A phenylalanine on a target helix sits amid leucines and a methionine, forming a greasy patch flanked by arginines. The target is the small subunit of bacterial 3-isopropylmalate dehydratase, and a 68-residue minibinder meets it with two helices. Every structure and every effect on binding described here is computed, not measured.

Target sequence: MRFTGRCWKFGDNIPTDRLVKSKYVFEPMEEIVRHVLEDLNPEFPRQVRSGDIVVAGRHFGQSSGRAIATKALRATGIGCVVADTFARTFYRNCFEIGLPALALDGATALVSDGDEITVDIATGEFRNETTGATRSAEPADPFLLQMLEAGGLIKLAASRSDLFA

Starting binder: MKVSIEENKEKGTFNVYYTKDGEKKPKSEKDLSLDETKFLFFDFFVDDKIDNFEEAMKQFLDIIALYQ

Here is the predicted structure of the unmutated complex.
């Protein structure tokens, strides 16, 4: 699980209602995606490309445990999200829906907005291709990696006979 | 730790039983919703060493597949 893309850098303490504003939660996902993180960086929903990487600070995804914020972030097409720390429920939701996430202390210090970043979720490798800086995070628990490899918890459950054969 | 799930189909809830290492009596979390059961098992699989891992995982994934 290796991703290379443009870094979209954000700060600390981003709650789920800043990921997706309350006024959009009942819209079709196609509309919600156009507004993800827009108050923090209006260029993000306009210019994000498949495989890009969000890098955020501490407590990413705090506040309510509503899965719509995680689903909307995944629907933007990002390859993964890296944060100094995640809110516990947001972290679980990432793996549950198949959005790769890596906790890496000091991640925001390693990047500038627009840098090219490579992340390997399975090994915890983090590389800023623009600057040459590298860091290793602790990789996710094997159970979490199984969920990501299957494409989320529902898909893992659908393939369960293959796991225990 | 040993873990198991019991479904109460009449209530639409789940009881989760677990026995931590070194303890004689099982503990339980009762009348959990599906979402509460998911979160509890997520914590068990990540934070704890499960002695009956394959059995516990199979029970859990069977429930997820049934009630998705």
């Amino acid at each position: 699980m290796r991703f290379t893309g443009r870094c979209w850098k954000f700060g600390d303490n981003i709650p789920t209602d800043r990921l997706v504003k309350s006024k959009y939660v009942f819209e079709p996902m196609e509309e919600i995606v156009r507004h993800v993180l827009e108050d923090l960086n209006p260029e993000f929903p306009r210019q994000v490309r498949s495989g890009d990487i969000v890098v955020a600070g501490r407590h990413f995804g705090q506040s309510s445990g509503r899965a719509i914020a995680t689903k909307a972030l995944r629907a933007t097409g990002i390859g993964c999200v890296v944060a100094d720390t995640f809110a516990r429920t947001f972290y679980r939701n990432c793996f549950e829906i198949g959005l790769p996430a890596l906790a890496l202390d000091g991640a925001t210090a390693l990047v500038s907005d627009g840098d090219e970043i490579t992340v390997d979720i399975a090994t915890g490798e983090f590389r800023n291709e623009t600057t040459g800086a590298t860091r290793s995070a602790e990789p996710a628990d094997p159970f979490l990696l199984q969920m990501l490899e299957a494409g989320g918890l529902i898909k893992l459950a659908a393939s369960r006979s293959d796991l225990f054969a | 730790m040993k873990v198991s799930i019991e479904e109460n189909k009449e209530k639409g809830t789940f009881n989760v039983y677990y026995t931590k290492d070194g303890e004689k009596k099982p503990k339980s979390e009762k009348d959990l919703s599906l979402d509460e059961t998911k979160f509890l098992f997520f914590d068990f699989f990540v934070d704890d060493k499960i002695d009956n891992f394959e059995e516990a995982m199979k029970q859990f994934l069977d429930i997820i597949a049934l009630y998705q």

That phenylalanine is F143. Below, residues numbered up to 68 are the binder's, and all higher numbers are the target's. Each variant is made from the baseline, the best design so far, and its substitutions carry forward only if it ranks higher.

Q: F42 lies against R92 and M147, D43 forms salt bridges with R88 and R92, and F45 touches F143. What do F42L, D43K and F45L do together?

A: The variant ranks far lower, with no reliable binding pose. Lysine probably repels the arginines, though its effect cannot be separated from the loss of two rings.

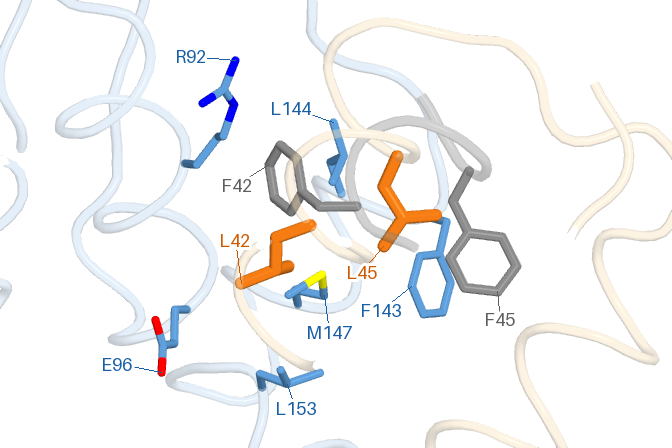
F42L and F45L near R92, F143 and M147, with old side chains gray, new ones orange and target residues blue. These views use one predicted model apiece and draw its polar contacts as dashes; a bond that most other predictions lack is treated as absent in the text.

Q: K38 forms a salt bridge with E96. How does K38N fare?

A: Predicted affinity decreases sharply, and the binder's placement becomes uncertain. Asparagine is short and neutral, so this lone substitution suggests that the charge pair matters.

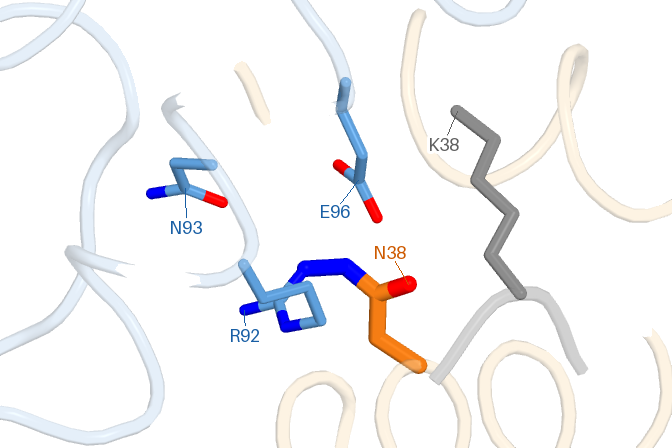
K38N beside target R92, N93 and E96.

Q: F39 contacts T89 and R92, F60 contacts L153, and A65 contacts A157. What follows from F39N, F60I and A65W?

A: The set is predicted to be very harmful, leaving no dependable pose. Tryptophan may crowd A157, or the lost rings may leave gaps.

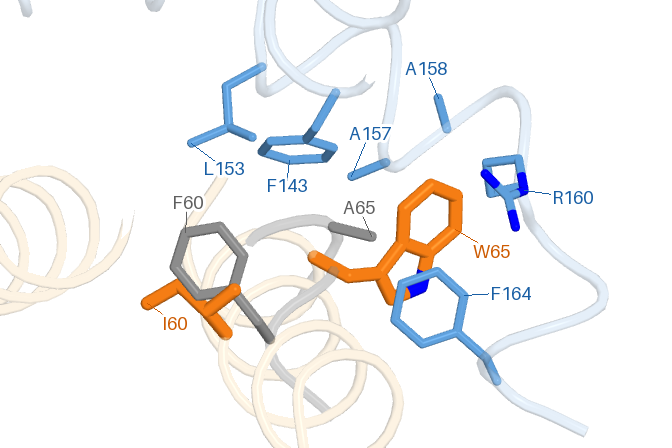
A65W and F60I near target L153 and A157.

Q: F60 rests on L153, and L61 on L156, A157 and R160. What about F60V with L61Y?

A: The modelled interaction gets much weaker, and no clear arrangement emerges. Valine may fall short of L153, while tyrosine may be too bulky for leucine's place.

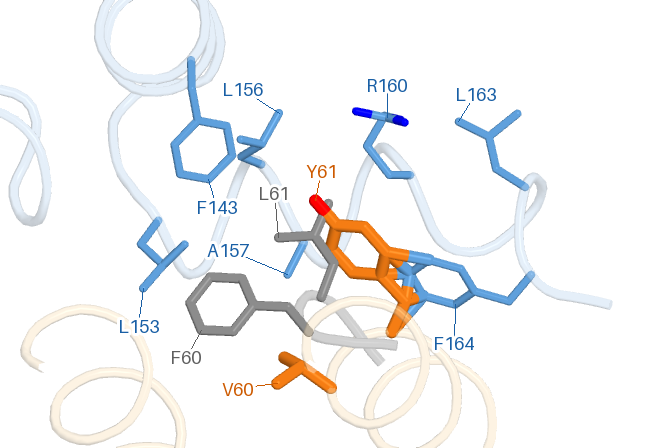
L61Y and F60V with target L153, L156 and R160.

Q: L61 and A65 both touch A157. How do L61H and A65M compare with the baseline?

A: They rank far below it, without a settled pose. A polar histidine plausibly suits this hydrophobic surface poorly, and methionine may need more room.

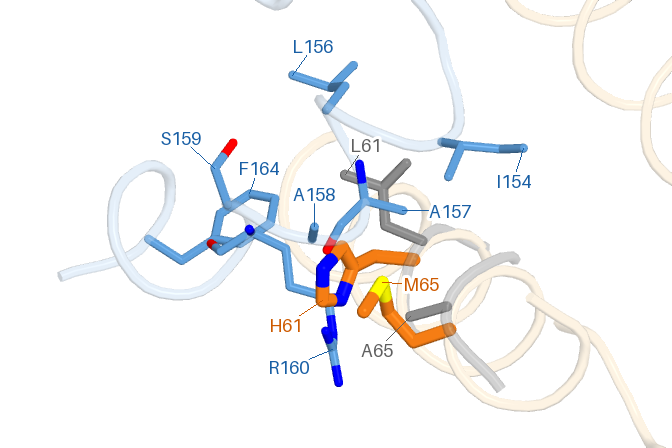
L61H and A65M, overlaid on the baseline pose, near target L156 and A157.

Q: F42 meets R92 and M147, F60 meets L153, and L61 meets L156, A157 and R160. What is the effect of F42E, F60Y and L61R?

A: Predicted affinity drops steeply, and the complex cannot be modelled with confidence. Burying new charges against nonpolar side chains is a likely cost.

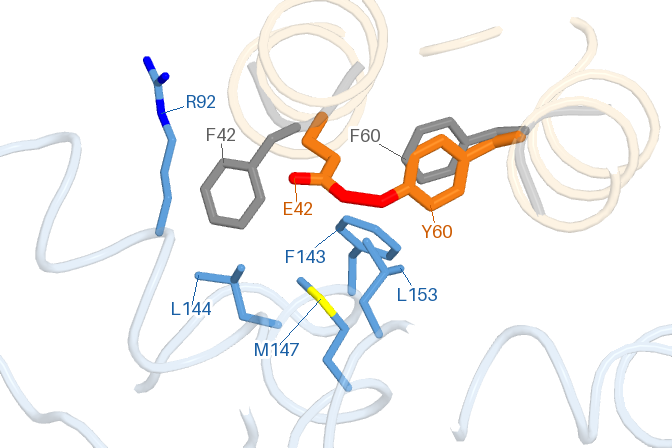
F42E and F60Y, overlaid on the baseline pose, near target R92, M147 and L153.

Q: F39 touches T89 and R92, D43 pairs with R88 and R92, and V46 touches L144. Where do F39Y, D43F and V46H leave the design?

A: It ranks much lower and has no trustworthy pose. Phenylalanine cannot keep the salt bridges of D43, which is one possible cause.

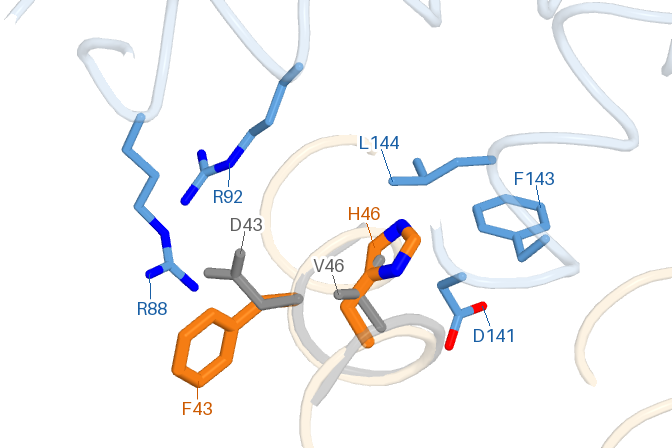
V46H and D43F, overlaid on the baseline pose, near target R88, R92 and L144.

Q: F45, V46 and F60 cover F143, L144 and L153, respectively. What happens with F45T, V46R and F60M?

A: The modelled interaction weakens greatly, and the pose is unresolved. A charge beside L144 or the missing ring at 60 could be responsible, but neither is tested alone.

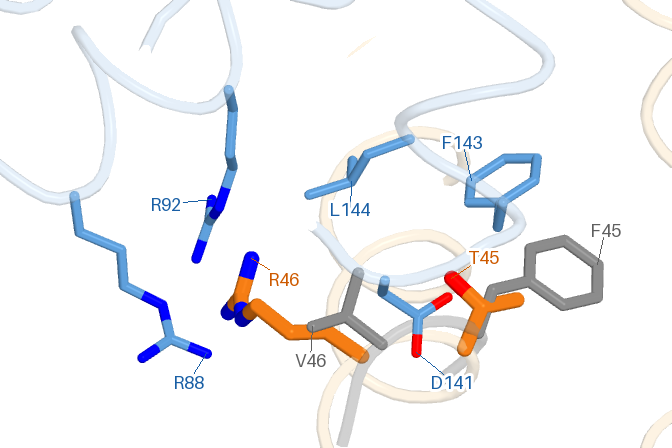
V46R and F45T, overlaid on the baseline pose, near target F143 and L144.

Q: D62 lies against R160 and forms a salt bridge with it. What does D62K do?

A: It is predicted to be helpful and becomes the baseline. K62 rests on F164, while R160 pairs with E54, which also comes near the like-charged D162. K58 moves from F164 to L163, L61 leaves R160, and A65 leaves A157. The original bridge appears replaceable, and the gain may come from this wider repacking.

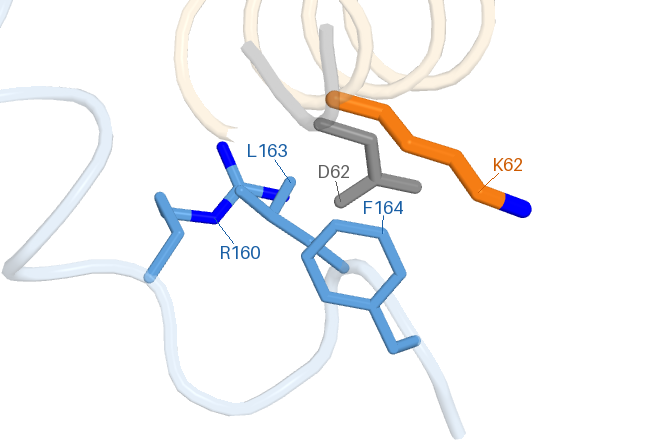
D62K with target R160, L163 and F164.

Q: L61 now contacts L156, A157 and L163, while K62 and L66 contact F164. How do L61H, K62L and L66I fare?

A: The variant ranks far lower and lacks a reliable pose. Histidine at 61 is again a suspect, although packing around F164 may also suffer.

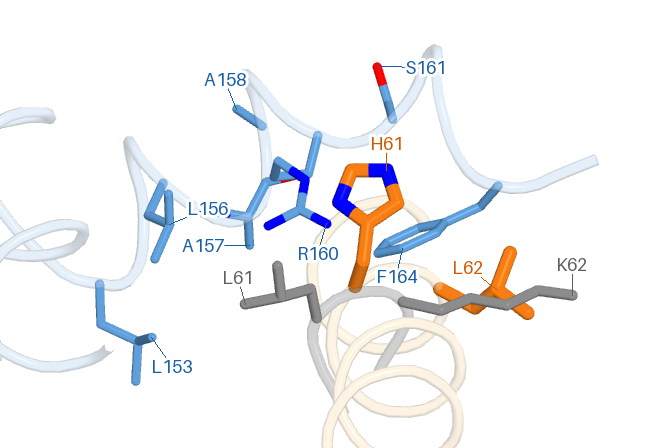
L61H and K62L near target L156, A157 and F164.

Q: F42 touches R92, F143, M147 and L153. K58 touches L163 and hydrogen-bonds to the backbone of D162. What comes of F42L with K58A?

A: Predicted affinity decreases. L42 reaches only M147, and A58 keeps L163 but loses the hydrogen bond. L61 regains R160, but the E54 salt bridge and the contact of L66 with F164 disappear. Either smaller side chain could be loosening the fit.

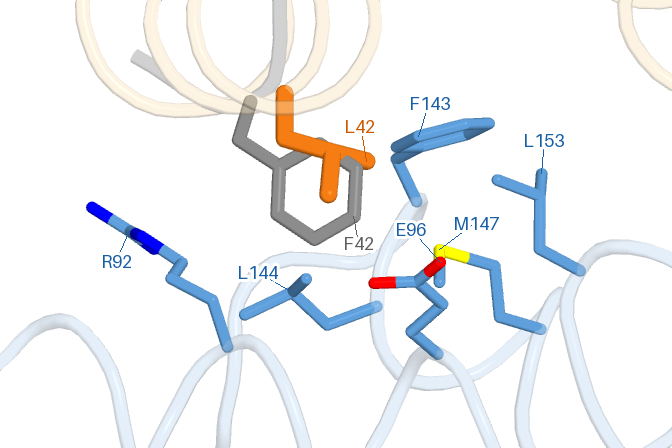
F42L among target R92, F143, M147 and L153.

Q: F60 sits against F143 and L153, and Q68, at the binder's tail, touches I154. What do F60L and Q68L do?

A: The pair is predicted to be very harmful, and the binder finds no convincing position. Every variant lacking the ring at 60 has fared badly, which hints that it matters, though other substitutions always accompany its loss.

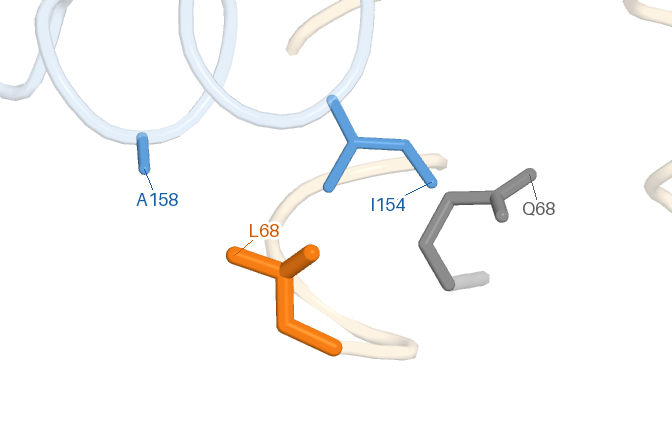
Q68L near target I154 and A158.

Q: V46 only grazes L144. What is the effect of V46L?

A: It is predicted to be harmless, ranking about level with the baseline, and is not kept. The longer leucine reaches Y91 and L144, yet these contacts bring no evident benefit.

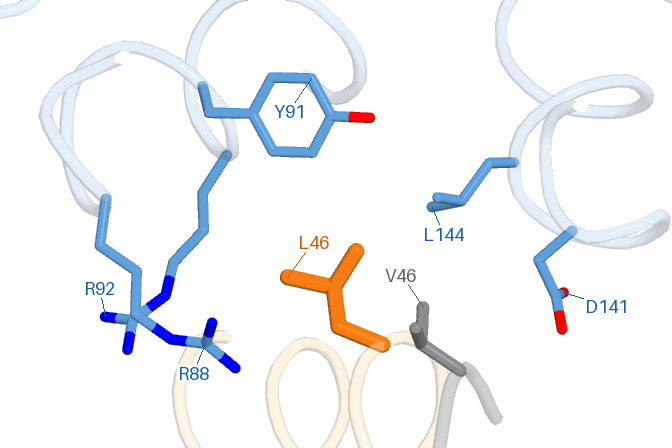
V46L near target Y91 and L144.

Q: F39 leans on R92, V46 grazes L144, and M57 contacts F143. How do F39E, V46L and M57L fare together?

A: The modelled interaction gets stronger, and all three join the baseline. L46 lies against D141, F143 and L144. E39 only brushes T89 and R92, L57 only brushes F143 and R160, and F60 leaves F143. Glutamate may suit the positive charge around R92, and leucine at 46 may fit better in this company, but no single substitution can take the credit.

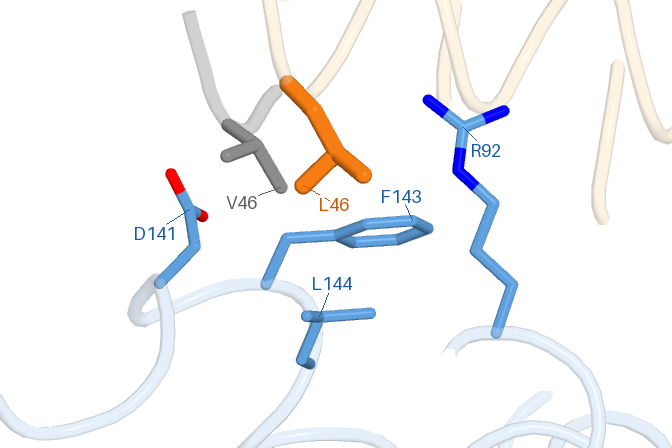
V46L with target D141, F143 and L144.

Q: F42 now contacts R92, E96, F143 and M147. What does F42L do alone?

A: Predicted affinity decreases steeply, and the pose becomes unreliable. The broad ring probably spans these residues in a way leucine cannot. The contacts do not explain why the penalty is milder alongside K58A on the previous baseline.

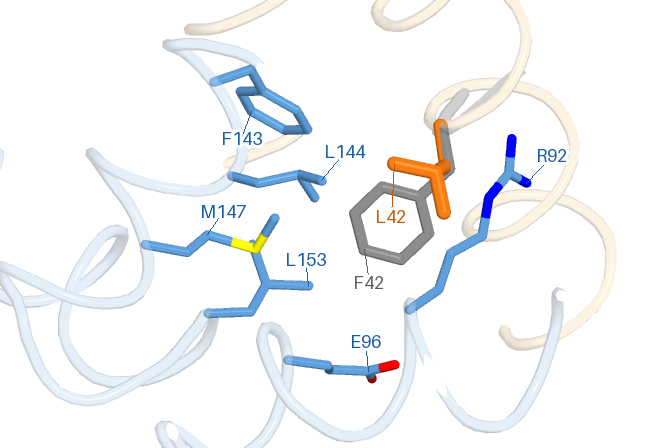
F42L, overlaid on the baseline pose, among target R92, E96, F143 and M147.

Q: L61 nestles against L156, A157 and L163, and A65 touches F164. What follows from L61E and A65I?

A: The variant ranks much lower, with no well-defined complex. A carboxylate among nonpolar residues is probably costly, and the branched isoleucine may add crowding.

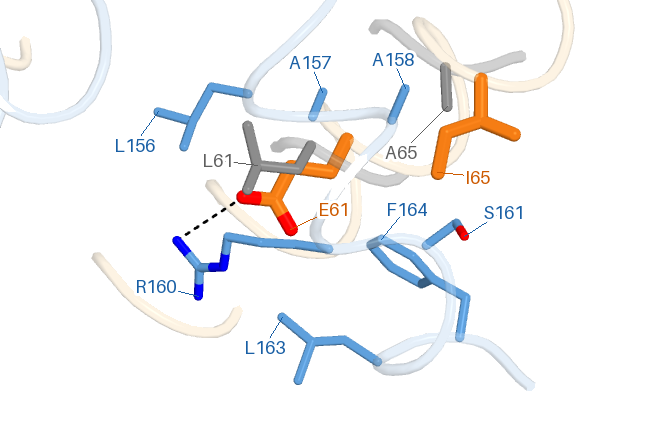
L61E and A65I near target L156, A157, L163 and F164.

Q: F45 rests on F143, while D48, in a loop, has no lasting contact with the target. What happens with F45A and D48N?

A: Predicted affinity increases greatly, and both are kept. A45 still touches F143, and N48 makes no lasting contact either. F41 and F53 now reach F143, while L46 leaves it. K58 comes near the like-charged R160, and K62 loses a hydrogen bond to the backbone of L163. Alanine plausibly makes room for the two neighbouring rings to close around F143, though a contribution from D48N cannot be excluded.

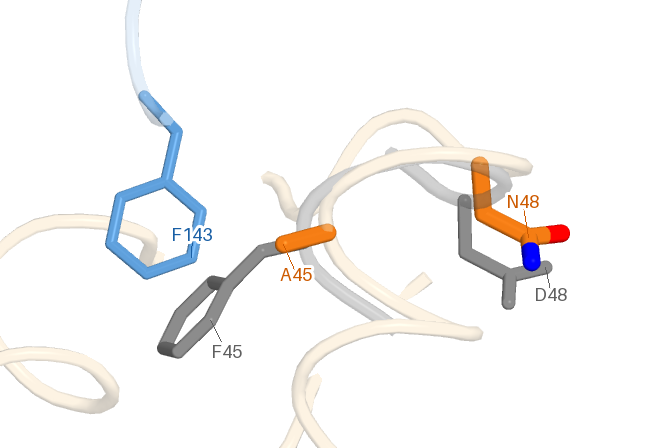
F45A and D48N with target F143.

This last variant is the best overall and ranks far higher than the start. It carries F39E, F45A, V46L, D48N, M57L and D62K.

Final binder: MKVSIEENKEKGTFNVYYTKDGEKKPKSEKDLSLDETKELFFDFALDNKIDNFEEALKQFLKIIALYQ

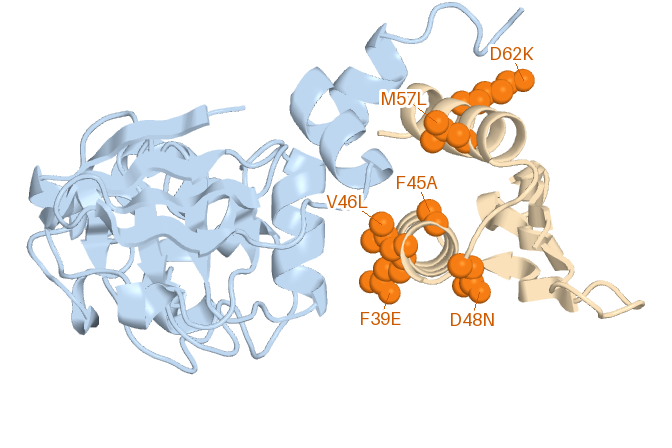
The final complex, with the target pale blue, the binder pale orange and side chains that differ from the start as orange spheres.

The predictions favor a binder that surrounds target F143 with nonpolar side chains: rings at 41, 42 and 53, leucine at 57 and, apparently, a small residue at 45. They also favor matching charges along the first helix, with K38 facing E96, and D43 and D47 facing R88 and R92. The evidence for keeping K38 and F42 is the most direct, since replacing either alone is predicted to be very harmful.

On the second helix, the favored design lays F60, L61 and I64 across the hydrophobic stretch from L153 to A157, pairs E54 with R160, and meets F164 with K62, A65 and L66. Lysine is preferred to aspartate at 62. Variants that remove the acid at 43 or the phenylalanine at 60, put polar or charged residues at 46 or 61, or enlarge 65 all rank far lower. Those changes look worth avoiding, although each is tested only in combination.